# Fitting an antibody to a Bacillus Imm26 family immunity protein

How can a few antibody loops satisfy a surface that mixes greasy side chains, charges and exposed backbone? Hydrophobic groups favor burial, but any polar group buried alongside them needs a partner to replace the water it loses. That is the problem posed by this site on an Imm26 family immunity protein from Bacillus.

The target sequence, possibly one domain of the protein: DIKITTKKVKTLSKVEPGAIFELPLKEVGKLSYALIISGEGKNQYDDILIQYYDLFVDERIEKNELKQLMKKENGLFVANTGLTGFLNGSWKVITKINQDFIKEEDLQNLKFVEYRDGNYYVSKGKEGHNAPVMDLEVADPKTAKMIFNPICMLGEYTIISILSLYFKGMSMEDIIKYEI

The starting antibody Fv: VH: QVQLPESGPRLVKPSETLSLTCSVSGESIRPIKHYWTWIRQHPGKGLEWIGNIRYYRGPDYSPSLKTRLTISIDTSKNQFYLRLNSATAADTAVYYCARLVLYYNIYYPTLYTDMVWGQGTTVTVSS VL: DIVMTQSPLSLPVTPGEPASISCRSSQSLLGSNGYNYLDWYLQKPGQSPQLLIYLASNRYSGVPDRFSGSGSGTYFTLKISRVEAEDVGVYYCMQHVQGPYTFGQGTKVEIK

Backbone model:
């Protein structure tokens, strides 16, 4: 095990469901925002589900406005995300909301998608982010293309790349197909 | 109930700036998924999209107007604006503001749209 | 720019009879997500346009079921199964798959 410093313990304690954090997108000169919806950052190897938003601004959004924007229906995609962005200080927890509006039944209705070798594969439920793709059925492309939540844990750079490409005009379906 | 009255000068001289305001009532201008839109209708002709703006994303402009065009938002007044520089007689039209919403829900994925139009205001560009 | 072409441009109708309006686009309106980004609007005399059909085939809330939309890719149809006097006005299709958003020329529907 890696020895965890007091600073890392305090940083990870903020990484919990309901936390809203800011992430800089340096390539496009924007700030974006996201909400932790499931999991806890007890150590640097823990998995957490994060909901990312179609928000791209020049300056920090006020805390009360952020709380109003982080509605369930406003999300762009959900991904299992590693903790590196929090630990290196790039991703800053700004505030926290009560996320009761996202029920366990909503989390179990989430679907995740992977495109591989000409086929789409879809899993269901919040644990679907870690589904073995070999165990999944080939999905109907029409419905699979509407799912933007990738199967797999994503690192900081991949998240930043997804958001930056999306801002530049690439669709989430094409990002899933060609960039993940 | 959302309403989108347009206002501004009805007569603009050539080479001056055409400026219009859309006052949004019945809802906030801030929602992420709302495209605040300007469309115009030339005399005896059809509809032409001018551009739109999303507060948390910025504007998108018709290429034919882009060099003269600015669309902006003032959230404190709950208004959005059209500025079209260097007006000519070809800019004479009825101008509409509109709100387009694209709804997508990642938990129950469907896509649906909604569009509400203002009543329109006639702007004449003439000496 | 995507060019939208409506046919016919003028459509005199008798109440109770069907009507059909077509809309062709110079490029596919089918997004990568499987939706066709094509809407239909009605501008009644003296009014602003109002939404009838969104994303090719979905009736907007409050629109009577005599209106239906169909089509995919580059060819779309609005049908009125039994025209009523209140259906007169100019019908427009609009694409919003990519900017600039563009409209058809309009189809004027009027009673014979």

Numbering runs sequentially along each chain, rather than by an antibody convention. All structures and outcomes here are computer predictions, not laboratory measurements. Each mutant is built from and compared with the best design so far, called the parent.

## The third heavy-chain loop

Q: What happens on changing heavy-chain isoleucine 106 to threonine, tyrosine 107 to valine and tyrosine 108 to asparagine?

A: The mutant is predicted to bind much worse. In the parent, Ile106 rests on target Gln51, Gly75, Leu76 and Phe77. Tyr107 hydrogen-bonds to target Gln51 and lies against Lys72, Ile102 and Leu110, while Tyr108 hydrogen-bonds to target Asp106. The smaller replacements probably give up too much buried surface, but the mutant cannot be placed reliably and no single edit can be blamed.

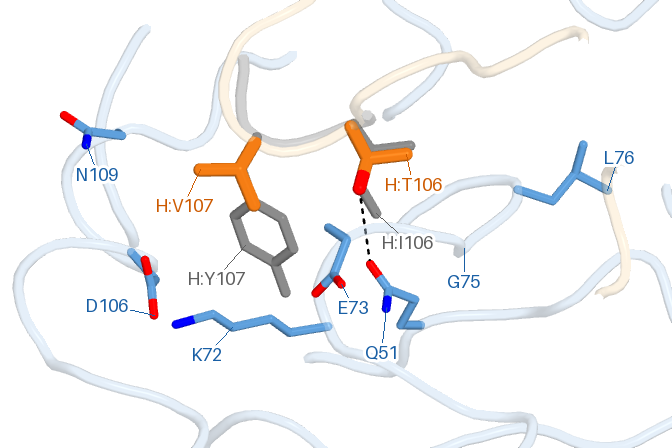
Heavy-chain isoleucine 106 to threonine and tyrosine 107 to valine near target Gln51, Lys72 and Leu76, with old side chains gray, new ones orange and target residues blue. Each close-up shows one of several predicted models, with close polar atoms joined by dashes; a bond that most other predictions lack is treated as absent in the text.

Q: How about heavy-chain tyrosine 104 to valine, tyrosine 108 to asparagine and leucine 111 to phenylalanine?

A: Predicted binding is worse. Tyr104 hydrogen-bonds to the backbone of target Met146 and packs against Met146 and Phe148, whereas valine, with no polar side chain, only grazes the surface. Asn108 finds no steady partner, and Tyr107 loses some of its hold. Phe111 gains packing on target Met146, apparently too little to compensate.

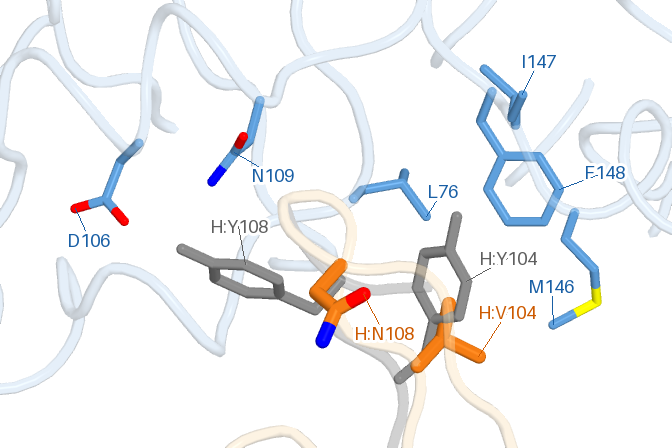
Heavy-chain tyrosine 104 to valine and tyrosine 108 to asparagine, with target Asp106, Asn109, Met146 and Phe148.

## The first and second heavy-chain loops

Q: Does changing heavy-chain isoleucine 32 to leucine matter?

A: The mutant is predicted to bind about as well, and the parent stays. Leucine keeps target Leu55, Leu69 and Asn74 and trades Asp54 for Tyr53. This patch seems to accept either shape of hydrophobic side chain.

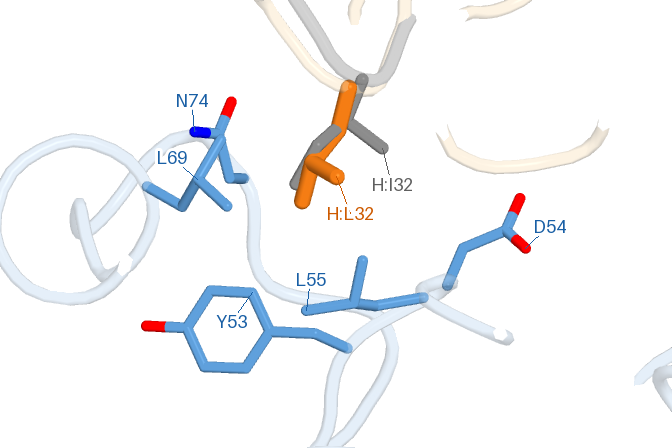
Heavy-chain isoleucine 32 to leucine, with target Tyr53, Asp54, Leu55, Leu69 and Asn74.

Q: What follows from heavy-chain tyrosine 56 to arginine?

A: Much worse binding is predicted. Tyrosine lies on target Leu55, Val57, Ile61 and Leu69 and hydrogen-bonds to Glu65 and the Phe56 backbone. With arginine the antibody shifts, and this position touches only target Phe167. A flexible, charged side chain is probably a poor substitute for a ring on that greasy patch.

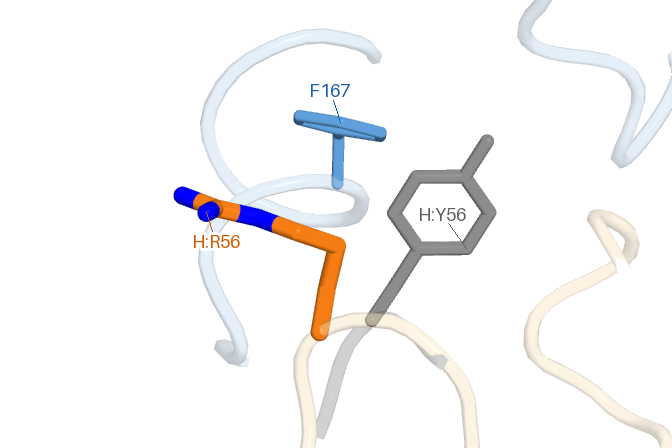
Heavy-chain tyrosine 56 to arginine near target Phe167, with the old binder laid onto the new pose.

Q: And heavy-chain tyrosine 56 to lysine?

A: This mutant is predicted to bind worse. The antibody again moves, pulling heavy-chain Ile32 off target Leu55 and Leu69. The lysine reaches target Phe167 but sits close to target Lys30, where repulsion may add to the cost of the lost packing.

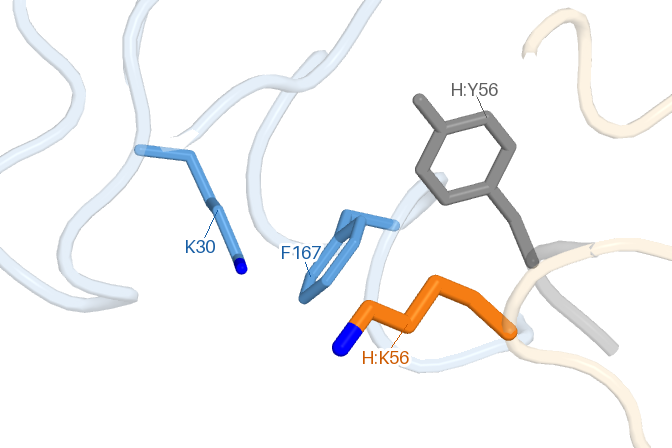
Heavy-chain tyrosine 56 to lysine near target Lys30 and Phe167, with the old binder laid onto the new pose.

Q: What is the effect of heavy-chain lysine 33 to asparagine?

A: Predicted binding is essentially unchanged, and the edit is not kept. Lysine hydrogen-bonds to the backbone of target Glu73 and touches Asn74, while asparagine makes no lasting contact. Those interactions may be worth little more than the ones water supplies.

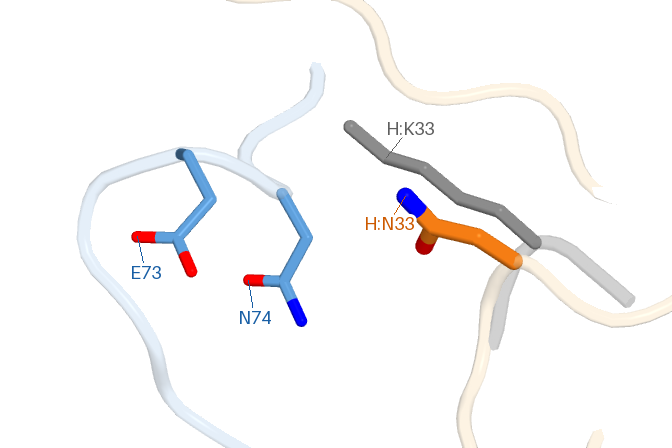
Heavy-chain lysine 33 to asparagine, with target Glu73 and Asn74.

## Around target Phe77, Met146 and Phe167

Q: What comes of heavy-chain arginine 30 to asparagine, isoleucine 106 to asparagine and threonine 110 to aspartate?

A: The combination is predicted to bind worse. Position 30 exchanges a salt bridge to target Glu65 for a hydrogen bond. Asn106 only brushes the Leu76 and Phe77 patch that isoleucine covers, and Asp110 loses a faint contact with target Met146. Weaker charge pairing and looser packing are both plausible causes.

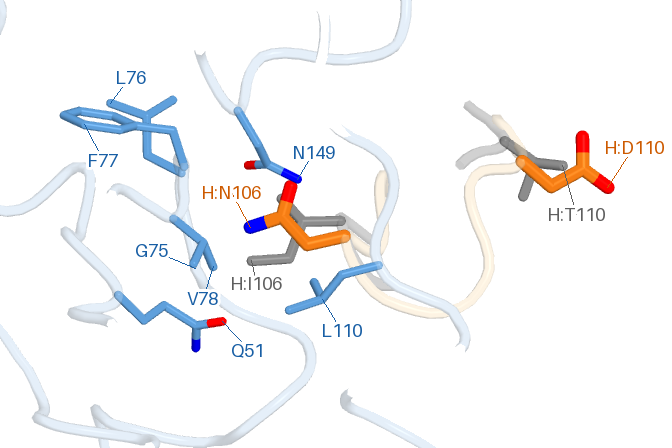
Heavy-chain isoleucine 106 to asparagine and threonine 110 to aspartate, with target Gln51, Leu76 and Phe77.

Q: How does heavy-chain tyrosine 104 to histidine fare?

A: It is predicted to bind better and becomes the parent. Histidine keeps both the hydrogen bond to the target Met146 backbone and the packing on Met146 and Phe148, so the contacts do not explain the gain. Perhaps a smaller polar ring does the same job with a more comfortable fit.

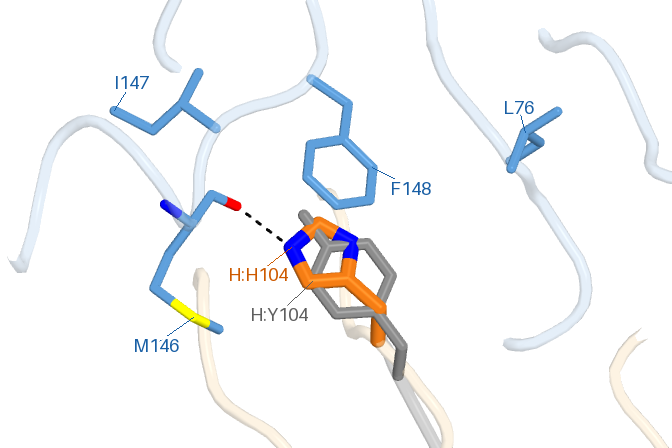
Heavy-chain tyrosine 104 to histidine, with target Met146, Ile147 and Phe148.

Q: What about heavy-chain arginine 57 to lysine and leucine 111 to phenylalanine, with light-chain asparagine 33 to arginine?

A: The prediction is worse binding. Arg57 hydrogen-bonds to the backbone of target Tyr166 and Phe167; lysine keeps the charge and packs on Phe56 and Phe167, but loses those bonds. Light-chain Arg33 touches target Phe148 instead of Met146, heavy-chain His104 loses its Met146 packing, and Phe111 only skims that residue. Either region could be responsible.

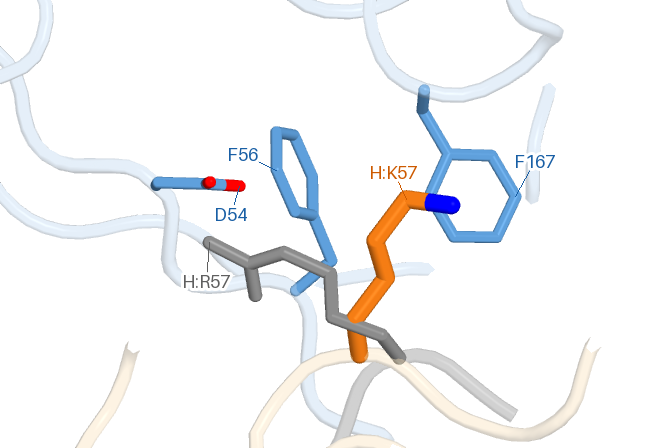
Heavy-chain arginine 57 to lysine near target Asp54, Phe56 and Phe167, with the old binder laid onto the new pose.

Q: What does heavy-chain arginine 57 to glutamate do alone?

A: It is predicted to bind worse. Glutamate cannot donate hydrogen bonds to the backbone carbonyls of target Tyr166 and Phe167, and it makes no stable contact. Together with the lysine mutant, this suggests that arginine's broad hydrogen-donating tip suits the spot.

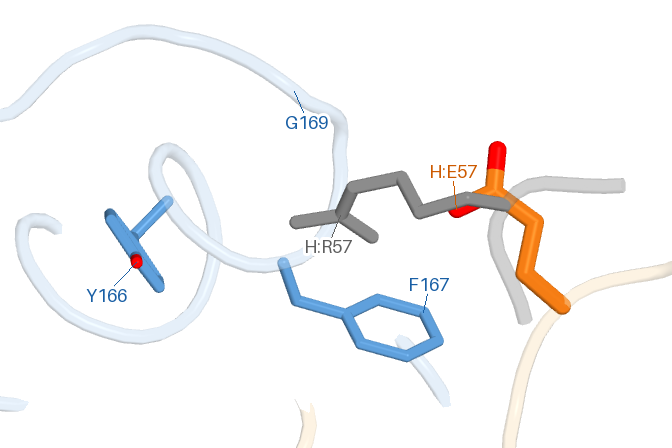
Heavy-chain arginine 57 to glutamate, with target Tyr166, Phe167 and Gly169.

Q: What results from heavy-chain isoleucine 106 to leucine and tyrosine 108 to phenylalanine, plus light-chain serine 32 to phenylalanine?

A: Worse binding is predicted for this mutant. Leu106 keeps isoleucine's partners, and light-chain Phe32 adds packing on target Lys145, Glu173, Asp174 and Tyr178. Phe108, lacking a hydroxyl, loses the bond to target Asp106 and its contact with Asn109. That loss is a reasonable suspect, though it is not tested alone.

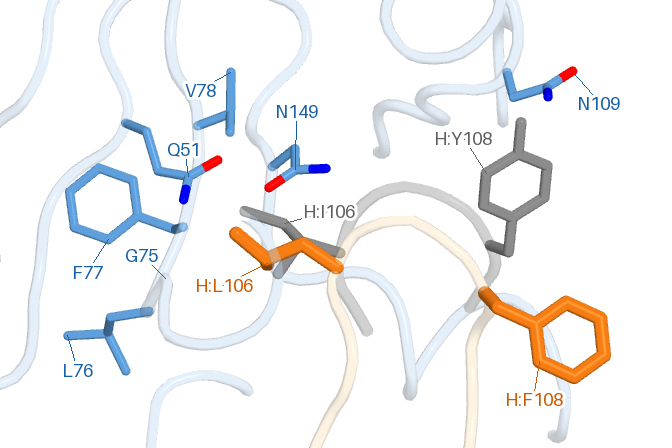
Heavy-chain isoleucine 106 to leucine and tyrosine 108 to phenylalanine, with target Gln51, Leu76, Phe77 and Asn109.

## The rim of the interface

Q: Does heavy-chain tyrosine 55 to methionine make a difference?

A: The mutant is predicted to bind much like the parent, which is retained. Neither side chain holds onto the target, so there is probably little to gain or lose.

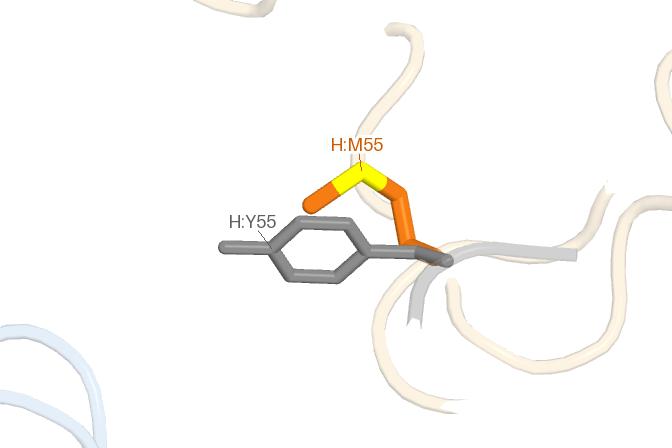
Heavy-chain tyrosine 55 to methionine, with the old binder laid onto the new pose and no target residue near enough to draw.

Q: And light-chain serine 32 to alanine?

A: Predicted binding again stays level, and serine remains. It only grazes target Lys145 and Glu173 in this parent, while alanine rests against Glu173. The hydroxyl appears dispensable.

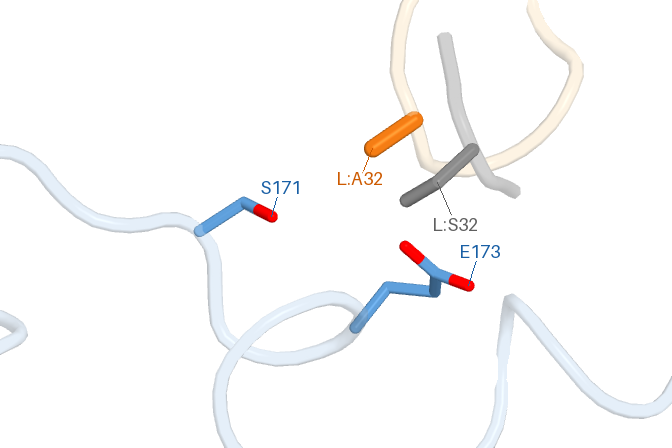
Light-chain serine 32 to alanine near target Ser171 and Glu173, with the old binder laid onto the new pose.

## Around target Phe56

Q: What happens with heavy-chain tyrosine 56 to histidine, asparagine 105 to aspartate and proline 109 to glycine?

A: This mutant is predicted to bind better, and all three edits pass into the new parent. Before these edits, Tyr56 has already left its starting position and only brushes target Phe56. Histidine hydrogen-bonds to the Phe56 backbone and packs on Phe167, while heavy-chain Ser28 and Pro31 gain contact with target Leu69. Position 105 has no steady partner either way, and Gly109 gives up most of proline's contact with target Met146. Histidine looks like the contributor, but this mutant cannot establish that.

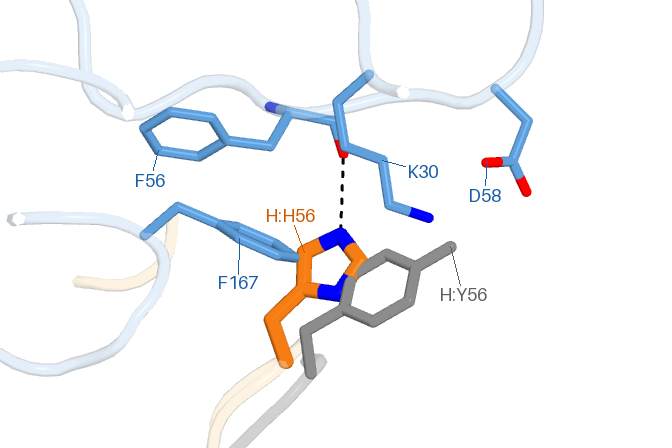
Heavy-chain tyrosine 56 to histidine, with target Lys30, Phe56, Asp58 and Phe167.

Q: What if the only edit is heavy-chain histidine 56 to tyrosine?

A: The reversal is predicted to bind worse. Tyrosine keeps target Phe167 and bonds to Lys30, but loses the bond to the Phe56 backbone. Heavy-chain Arg30 also loses packing on target Glu65, and Lys33 lets go of Asn74. This isolates a benefit of histidine in this parent, perhaps because its compact ring reaches the backbone without displacing the neighboring loop.

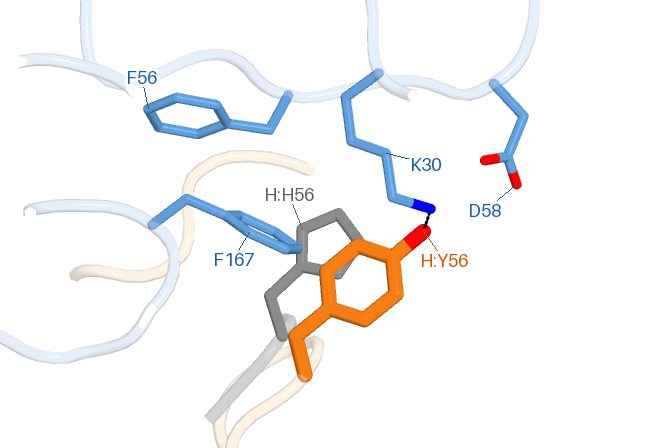
Heavy-chain histidine 56 to tyrosine, with target Lys30, Phe56, Asp58 and Phe167.

Q: How do heavy-chain isoleucine 32 to leucine and histidine 56 to tyrosine fare alongside light-chain tyrosine 101 to tryptophan?

A: Together they are predicted to bind worse. Leu32 keeps target Asp54 and Phe56 and adds Tyr166, while light-chain position 101 has no steady contact before or after. Tyr56 hydrogen-bonds to target Asp58 instead of the Phe56 backbone, consistent with the cost of removing histidine.

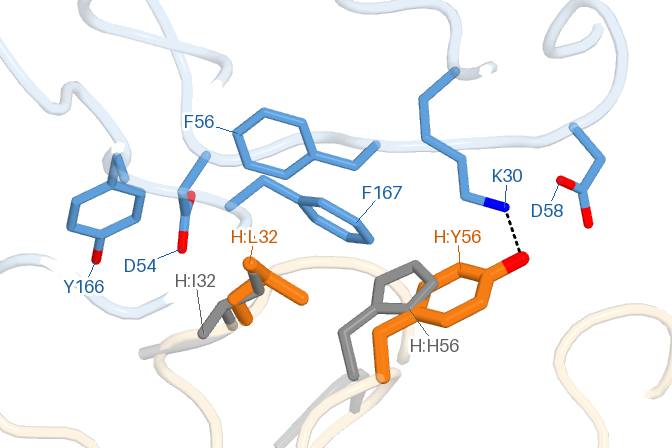
Heavy-chain isoleucine 32 to leucine and histidine 56 to tyrosine, with target Asp54, Phe56, Asp58 and Phe167.

Q: What of heavy-chain isoleucine 32 to leucine, histidine 56 to tyrosine and threonine 113 to lysine?

A: Binding is predicted to be worse. Leu32 and Tyr56 settle around target Leu55 and Leu69, much as in the starting arrangement, and heavy-chain Arg54 and Arg57 form salt bridges with target Asp54. However, histidine's backbone bond is gone, and heavy-chain Ser28 and Pro31 lose contacts. Position 113 engages nothing steadily. An arrangement with extra salt bridges can still be the less favored one.

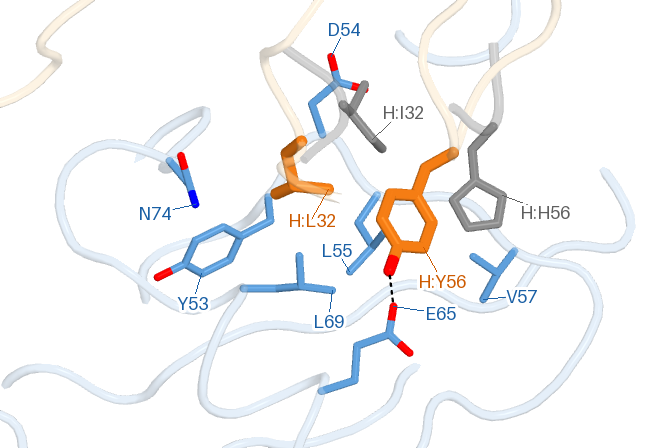
Heavy-chain histidine 56 to tyrosine and isoleucine 32 to leucine near target Leu55, Glu65 and Leu69, with the old binder laid onto the new pose.

## What this target wants from a binder

The best design overall carries heavy-chain His56, His104, Asp105 and Gly109. It is predicted to bind much better than the start, with a confidently modelled interface.

Its sequence: VH: QVQLPESGPRLVKPSETLSLTCSVSGESIRPIKHYWTWIRQHPGKGLEWIGNIRYHRGPDYSPSLKTRLTISIDTSKNQFYLRLNSATAADTAVYYCARLVLYHDIYYGTLYTDMVWGQGTTVTVSS VL: DIVMTQSPLSLPVTPGEPASISCRSSQSLLGSNGYNYLDWYLQKPGQSPQLLIYLASNRYSGVPDRFSGSGSGTYFTLKISRVEAEDVGVYYCMQHVQGPYTFGQGTKVEIK

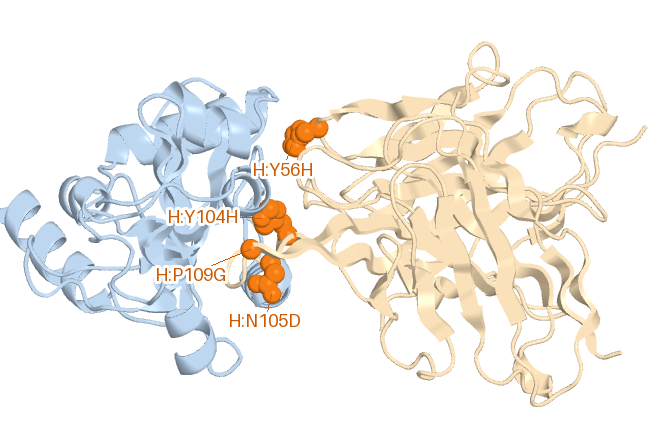
The final complex, with the target pale blue, the binder pale orange and side chains that differ from the start as orange spheres.

The predictions favor heavy-chain side chains that meet exposed target backbone: histidine at 56 for Phe56, histidine at 104 for Met146, and arginine at 57 for Tyr166 and Phe167. They also favor keeping the hydrophobic Ile106 against target Leu76 and Phe77, with Tyr107 and Tyr108 offering rings for packing and hydroxyls for target Gln51 and Asp106. Evidence for that trio comes only from combined edits, as does evidence for heavy-chain Arg30, which pairs with target Glu65.

Heavy-chain positions 32, 33 and 55 and light-chain position 32 tolerate the single edits tried, and the separate value of Asp105 and Gly109 is unknown. The predictions argue against long, positively charged side chains at heavy-chain 56, a negative charge at 57, and shrinking or stripping the polar groups from the tyrosines at 107 and 108.